Researcher: The binder covers a patch of strands and neighbouring loops on a bacterial HIRAN domain-containing protein.

The target sequence is: MGSTGSGNFSDYKRNIGNADQGGDSGQDRCSKAFNSSLEEVQTCQYFTNHGIVPPIGTEVHVNFIRPRLAVTDSNGFCIGYLPTSFNYLKACMDDNFNYEGIVSSSSNNPLPFVSVDIVHI

The starting minibinder, 92 residues long, is: SEAERRARIGRILEILLLNAAEEEGVDIEPAILALMAFGFEPTSEFGAEVLRRLGGPSEEQARRYREEFVRRFSNSPDAMRIFRMARAVSAQ

The predicted pose of the binder on its target:
């Protein structure tokens, strides 16, 4: 089940190279672009207010909404949360990194689903 | 404004395409040409030089650039995902 990570082949590369972690530690990983599906989409403000997920190409932002990293639209509506494997981004954001991105895929059926591509800006 | 929104999205798409090309160890020119083929103005130094040299591509060049991108990157899930996003956004 965990081996089917949605678009996490970057994690696969890093797991293979974990013996050589010097290249991805510290601020290097703060600058890495990533793709992730979002958690709790069906209960977040965006879906509950609109009745549909945001379309592909929707601009998104990462904000810390304790205790999780939320992905919001330009108006601040939470679309969903990043998996906890991205919690390292909080320290990056405290060090003045800002994260924006785009909805890379989304569907309403059979269950609300959103994935995003995020970059450091 | 809608122009400003499109410019921000284009910048994000450019960053994503360049990262995918670098990760695959492939020449970035096809990635920049694909971005331009979808009507986004590149902002990287390389992309700006391509735009100055070519201007905007003709419709036939745009088709050719998109086809070449698919041919060269068909085995890269990241690059193809970003290509599909650029197509979807450009159709809006």
């Amino acid at each position: 089940m965990g081996s089917t990570g949605s678009g996490n082949f970057s994690d696969y590369k890093r797991n293979i190279g974990n013996a050589d972690q010097g290249g991805d530690s510290g601020q290097d990983r703060c600058s890495k672009a990533f793709n992730s599906s979002l958690e709790e989409v069906q209960t977040c403000q965006y879906f509950t207010n609109h009745g549909i997920v945001p379309p592909i190409g929707t601009e998104v932002h990462v904000n810390f909404i304790r205790p999780r990293l939320a992905v919001t639209d330009s108006n601040g509506f939470c679309i969903g949360y990043l998996p906890t494997s991205f919690n390292y981004l909080k320290a990056c954001m405290d060090d003045n990194f800002n994260y924006e991105g785009i909805v890379s895929s989304s569907s309403n059926n059979p269950l609300p689903f959103v994935s995003v591509d995020i970059v450091h800006i | 404004s809608e122009a400003e929104r499109r410019a921000r999205i284009g910048r994000i798409l450019e960053i994503l395409l360049l990262n995918a090309a670098e990760e695959e160890g492939v020449d970035i020119e096809p990635a920049i040409l694909a971005l331009m083929a979808f009507g986004f103005e590149p902002t990287s130094e390389f992309g700006a030089e391509v735009l100055r040299r070519l201007g905007g591509p003709s419709e036939e060049q745009a088709r050719r650039y998109r086809e070449e991108f698919v041919r060269r990157f068909s085995n890269s899930p990241d690059a193809m995902r970003i290509f599909r996003m650029a197509r979807a956004v450009s159709a809006q």

How do they meet?

Modeller: Mainly through the binder's helices 1 and 5. All structures and changes in binding here are computed predictions, not measurements. Each variant is compared with the reference, the best design so far.

Researcher: What does L16→I do in helix 1?

Modeller: It is predicted to impair binding greatly. Both side chains rest against target D117 and V119, but the pose shifts, and binder R81 gains packing against target D117. Isoleucine branches closer to the backbone, which may fit this helical site poorly.

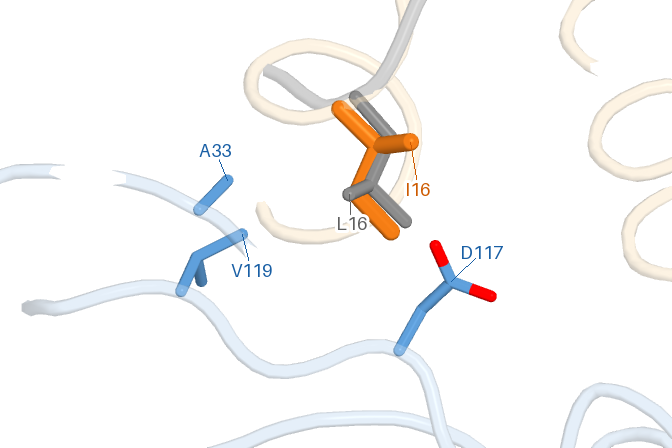
L16→I beside target A33, D117 and V119, with the old side chain gray, the new one orange and target residues blue. These views use one predicted model apiece and draw its polar contacts as dashes; the text goes by what most predictions agree on, which may be fewer bonds.

Researcher: And A88→M, in helix 5?

Modeller: It scores level with the reference, so alanine stays. Either residue touches target I56, and the longer side chain finds no new partner. Binder R81 also loses its contact with target S104.

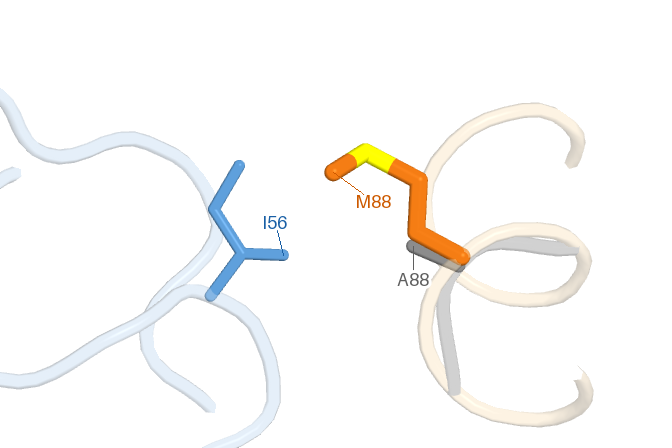
A88→M near target I56, with the old binder laid onto the new pose.

Researcher: How does L13→P fare in helix 1?

Modeller: Far below the reference. Leucine lies against target I102, whereas the proline variant cannot be placed reliably. Proline lacks the backbone hydrogen-bond donor a helix uses, so it probably distorts this one.

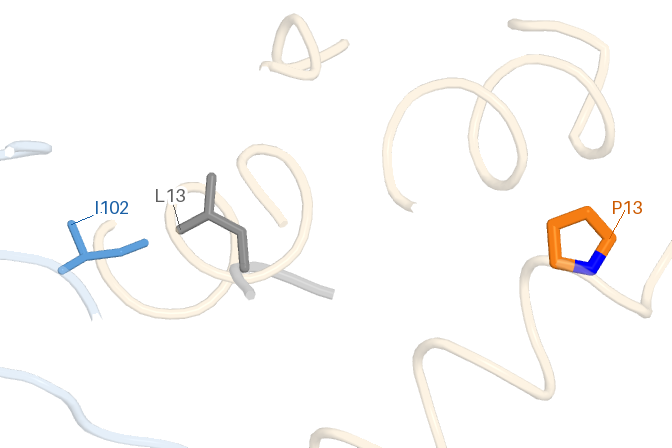
L13→P near target I102, with the variant laid onto the earlier pose.

Researcher: What about its neighbour, I12→R?

Modeller: Predicted binding is severely impaired. Isoleucine covers target G101, I102 and V119, and with arginine no dependable arrangement emerges. Burying a charge on that nonpolar patch is probably costly.

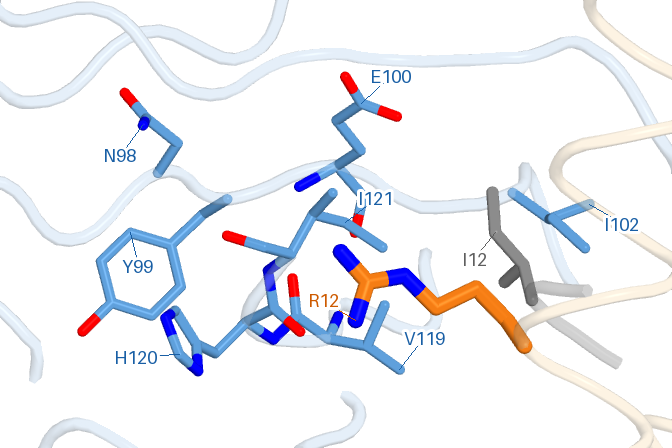
I12→R laid onto the earlier pose, near target residues including E100, I102 and V119.

Researcher: What comes of N19→Q, further along helix 1?

Modeller: It is predicted to improve binding and becomes the reference. Asparagine only grazes target A33, while glutamine, one carbon longer, lies against it and hydrogen-bonds to its backbone. The pose shifts, binder E23 gains a salt bridge to target K32, and binder R81 leaves target S104. The extra reach plausibly lets the amide find its partner.

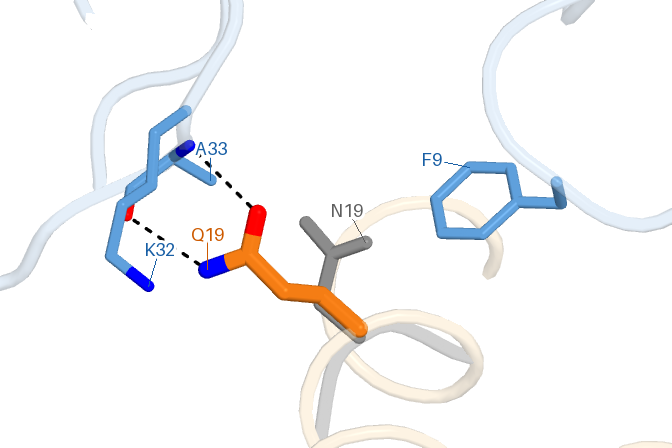
N19→Q near target F9, K32 and A33, with the old binder laid onto the new pose.

Researcher: And L18→V, next door?

Modeller: Predicted binding is essentially unchanged, and leucine stays. Neither residue keeps a consistent contact with the target, which may explain the tolerance.

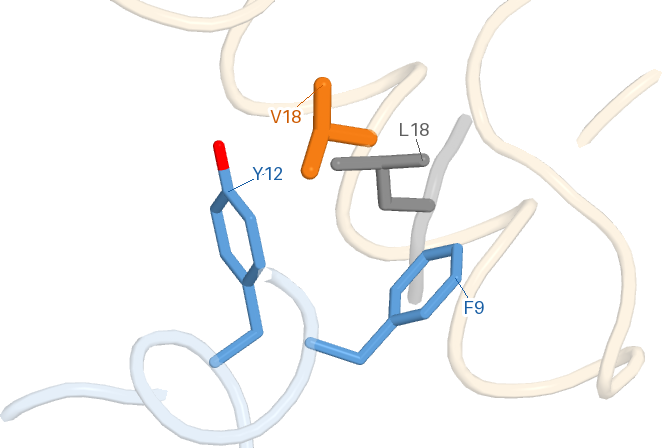
L18→V with target F9 and Y12.

Researcher: What does T43→V do in a binder loop?

Modeller: It scores about the same and is not kept. Valine swaps a hydroxyl for a methyl, but neither side chain steadily engages the target.

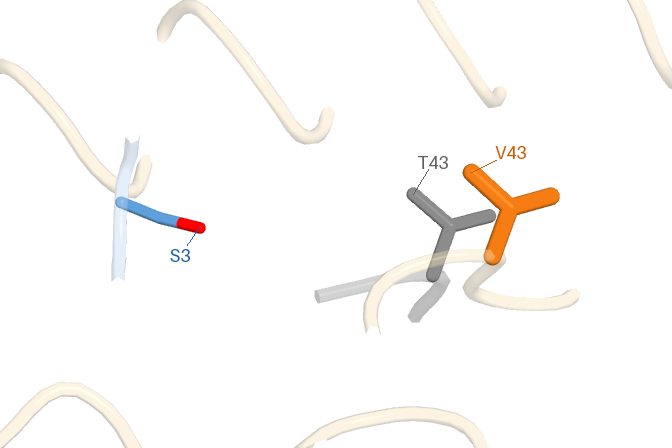
T43→V with target S3.

Researcher: Back in helix 1, what about L13→R?

Modeller: It scores far below the reference. The leucine that meets target I102 is gone, and the complex has no reliable pose. Arginine is normally comfortable in helices, so together with the proline result this suggests the site needs both nonpolar character and a regular helix.

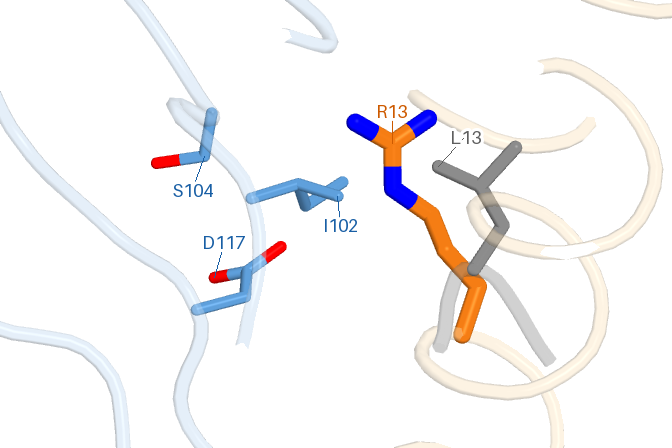
L13→R with target I102, S104 and D117.

Researcher: How does I15→M compare, in the same helix?

Modeller: It is on a par with the reference, so isoleucine remains. Both residues contact target V119. Binder I12 additionally reaches target E100, and binder A88 meets target I56, without any evident benefit.

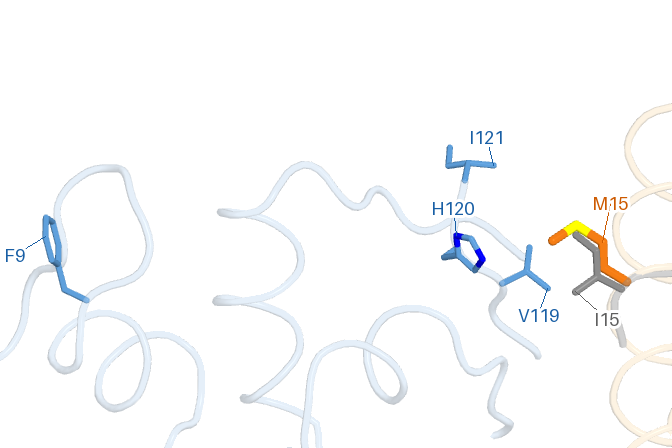
I15→M with target F9, V119, H120 and I121.

Researcher: And R81→N, in helix 5?

Modeller: This mutation is predicted to impair binding sharply. Arginine lies along target N35 and forms a salt bridge with target D117. The short, neutral asparagine merely brushes those two and target S104. The pose shifts and binder M85 and A88 gain contact with target I56, which apparently cannot replace the charge pair.

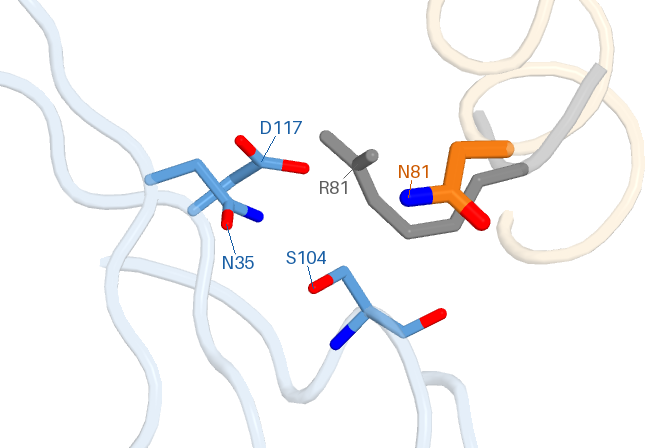
R81→N near target N35, S104 and D117, with the old binder laid onto the new pose.

Researcher: What happens with M85→H, a turn further on?

Modeller: It falls far below the reference. Methionine touches target I102, S104 and D117. Histidine keeps the first two contacts and hydrogen-bonds to target D117 and the backbone of target V103. Those bonds alone don't explain the result, but burying a rigid polar ring may cost more than they return.

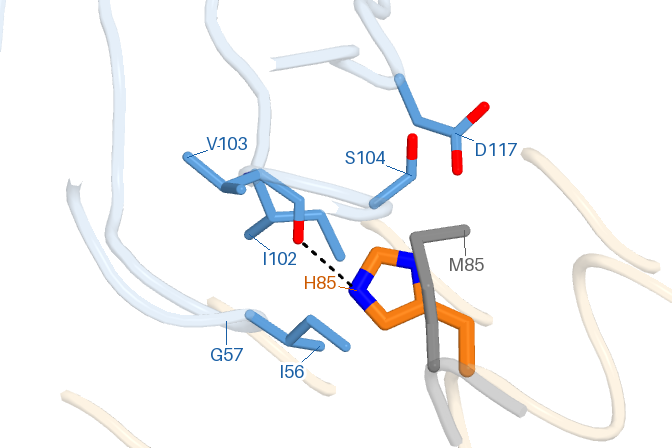
M85→H among target residues including I102, V103, S104 and D117.

Researcher: What about I12→W, in helix 1?

Modeller: It scores below the reference. Tryptophan keeps target G101 and V119 and adds target E59 and E100, but gives up target I102. In the shifted pose, binder L13 also loses that residue, while binder I9 picks it up. The ring seems too bulky for the spot isoleucine fills.

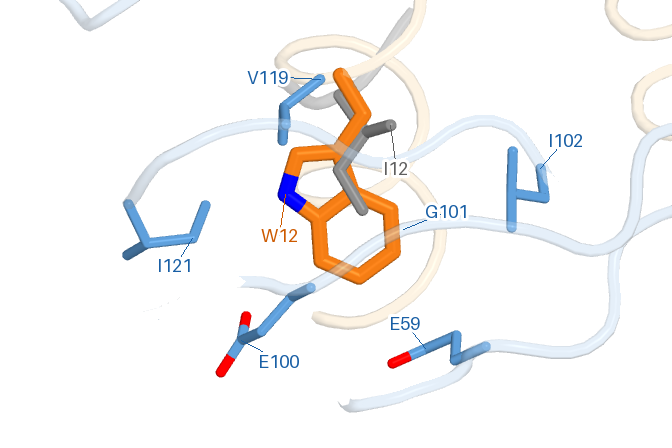
I12→W with target E59, E100, G101, I102, V119 and I121.

Researcher: And M85→T, in helix 5?

Modeller: Binding is predicted to improve, making this the reference, with Q19 retained. Threonine keeps only target I102 from methionine's partners, and binder R81 regains target S104. A small side chain may leave the arginine room that methionine and histidine do not.

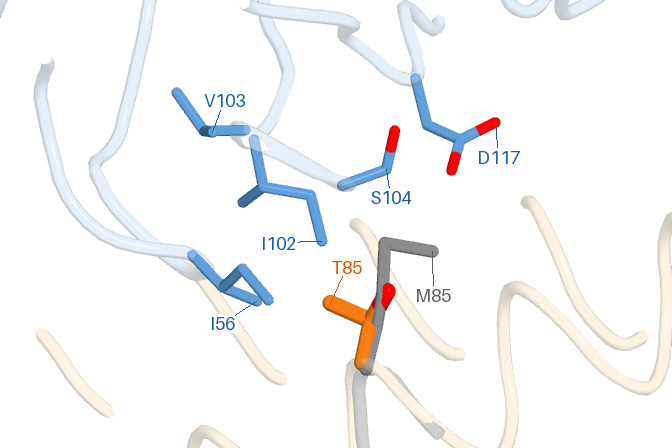
M85→T with target I56, I102, V103, S104 and D117.

Researcher: What does I28→P do in helix 2?

Modeller: It scores above the reference and is carried forward. Neither residue has a lasting target contact, although binder I9 now meets target I102. Proline might favor a helpful backbone shape, but the contacts don't establish a cause.

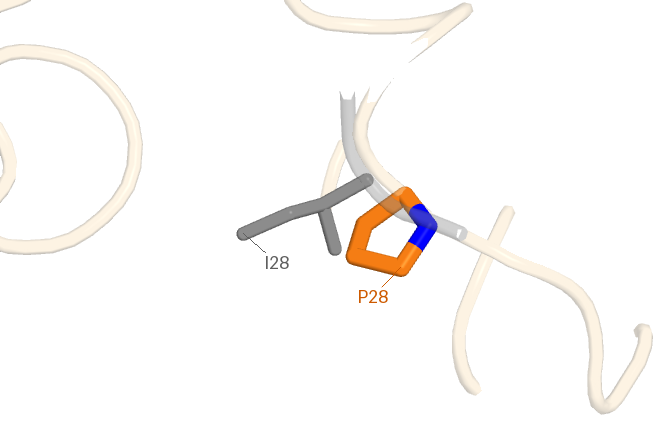
I28→P, with no target residue close enough to be drawn.

Researcher: How does Q19→L fare in helix 1?

Modeller: It is predicted to impair binding, so glutamine stays. Leucine leans on target F9 instead of A33, and its side chain cannot hydrogen-bond. Binder L13 gains target I102, but binder I12 and L16 both lose target V119. Taken with asparagine, this suggests that both length and a polar tip matter here.

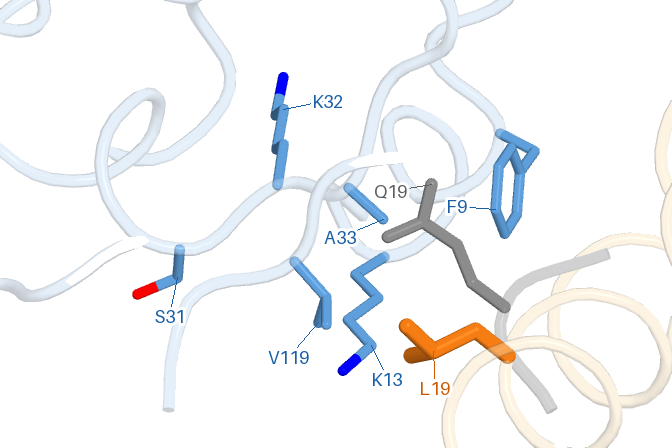
Q19→L near target residues including F9, K32, A33 and V119.

Researcher: And R5→K, early in that helix?

Modeller: Predicted binding hardly moves, and arginine is retained. It skims target G57 and E59, while lysine skims only E59. Binder V89 gains target G57 as binder I9 loses target I102. Either positive side chain seems acceptable at this edge.

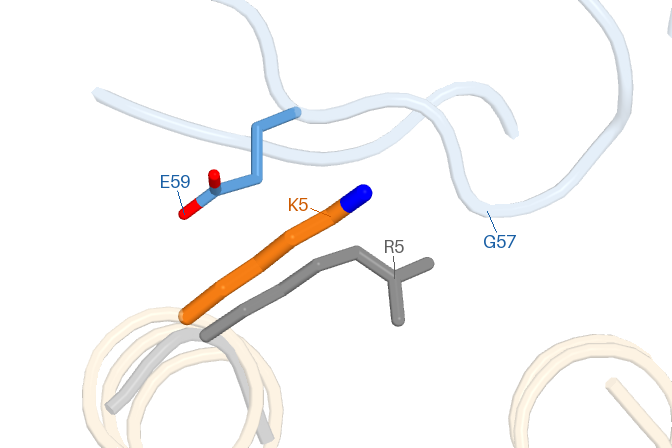
R5→K with target G57 and E59.

Researcher: What about I9→L, one turn along?

Modeller: It scores level with the reference and is not adopted. Both isomers sit against target E59 and I102. Binder L13, A88 and V89 gain contacts with target I102, I56 and G57 respectively, so added contacts need not mean better predicted binding.

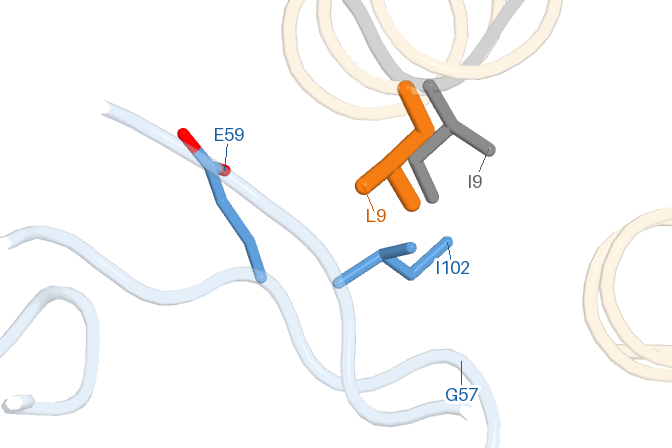
I9→L with target G57, E59 and I102.

Researcher: Which design ranks highest overall?

Modeller: The one carrying N19→Q/I28→P/M85→T, which scores far above the start and has a confidently predicted interface.

Its sequence is: SEAERRARIGRILEILLLQAAEEEGVDPEPAILALMAFGFEPTSEFGAEVLRRLGGPSEEQARRYREEFVRRFSNSPDAMRIFRTARAVSAQ

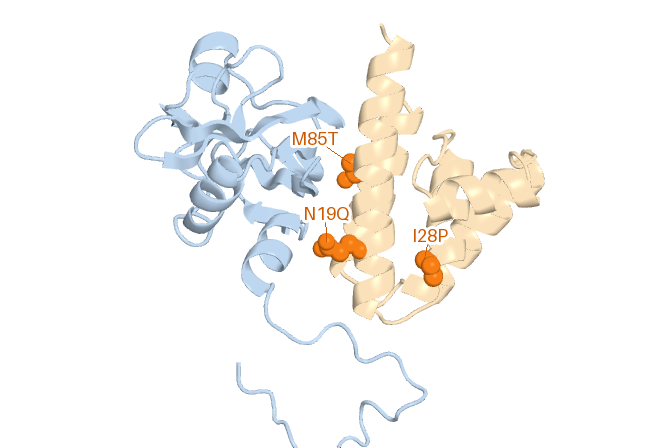
The whole final complex, with the target pale blue, the binder pale orange and side chains that differ from the start as orange spheres.

Researcher: What does this target want from a binder?

Modeller: The predictions favor a nonpolar helix face, made of binder I9, I12, L13, I15 and L16, over the target strands around I102 and V119. Shape matters most at its centre, with isoleucine preferred at 12 and leucine at 13 and 16, while 9 and 15 tolerate similar nonpolar residues.

Around that face, they favor polar side chains with enough reach: glutamine at binder position 19 for the backbone of target A33, and arginine at 81 for target D117. Binder R8 and E23 pair with target E59 and K32, and binder Q92 hydrogen-bonds to the backbone of target I56, though no variant tests those three directly. A small threonine is preferred at binder position 85, and proline at 28, away from the interface.

They argue against arginine at binder positions 12 or 13, proline at 13, rings at 12 or 85, isoleucine at 16, leucine at 19 and a short, neutral residue at 81.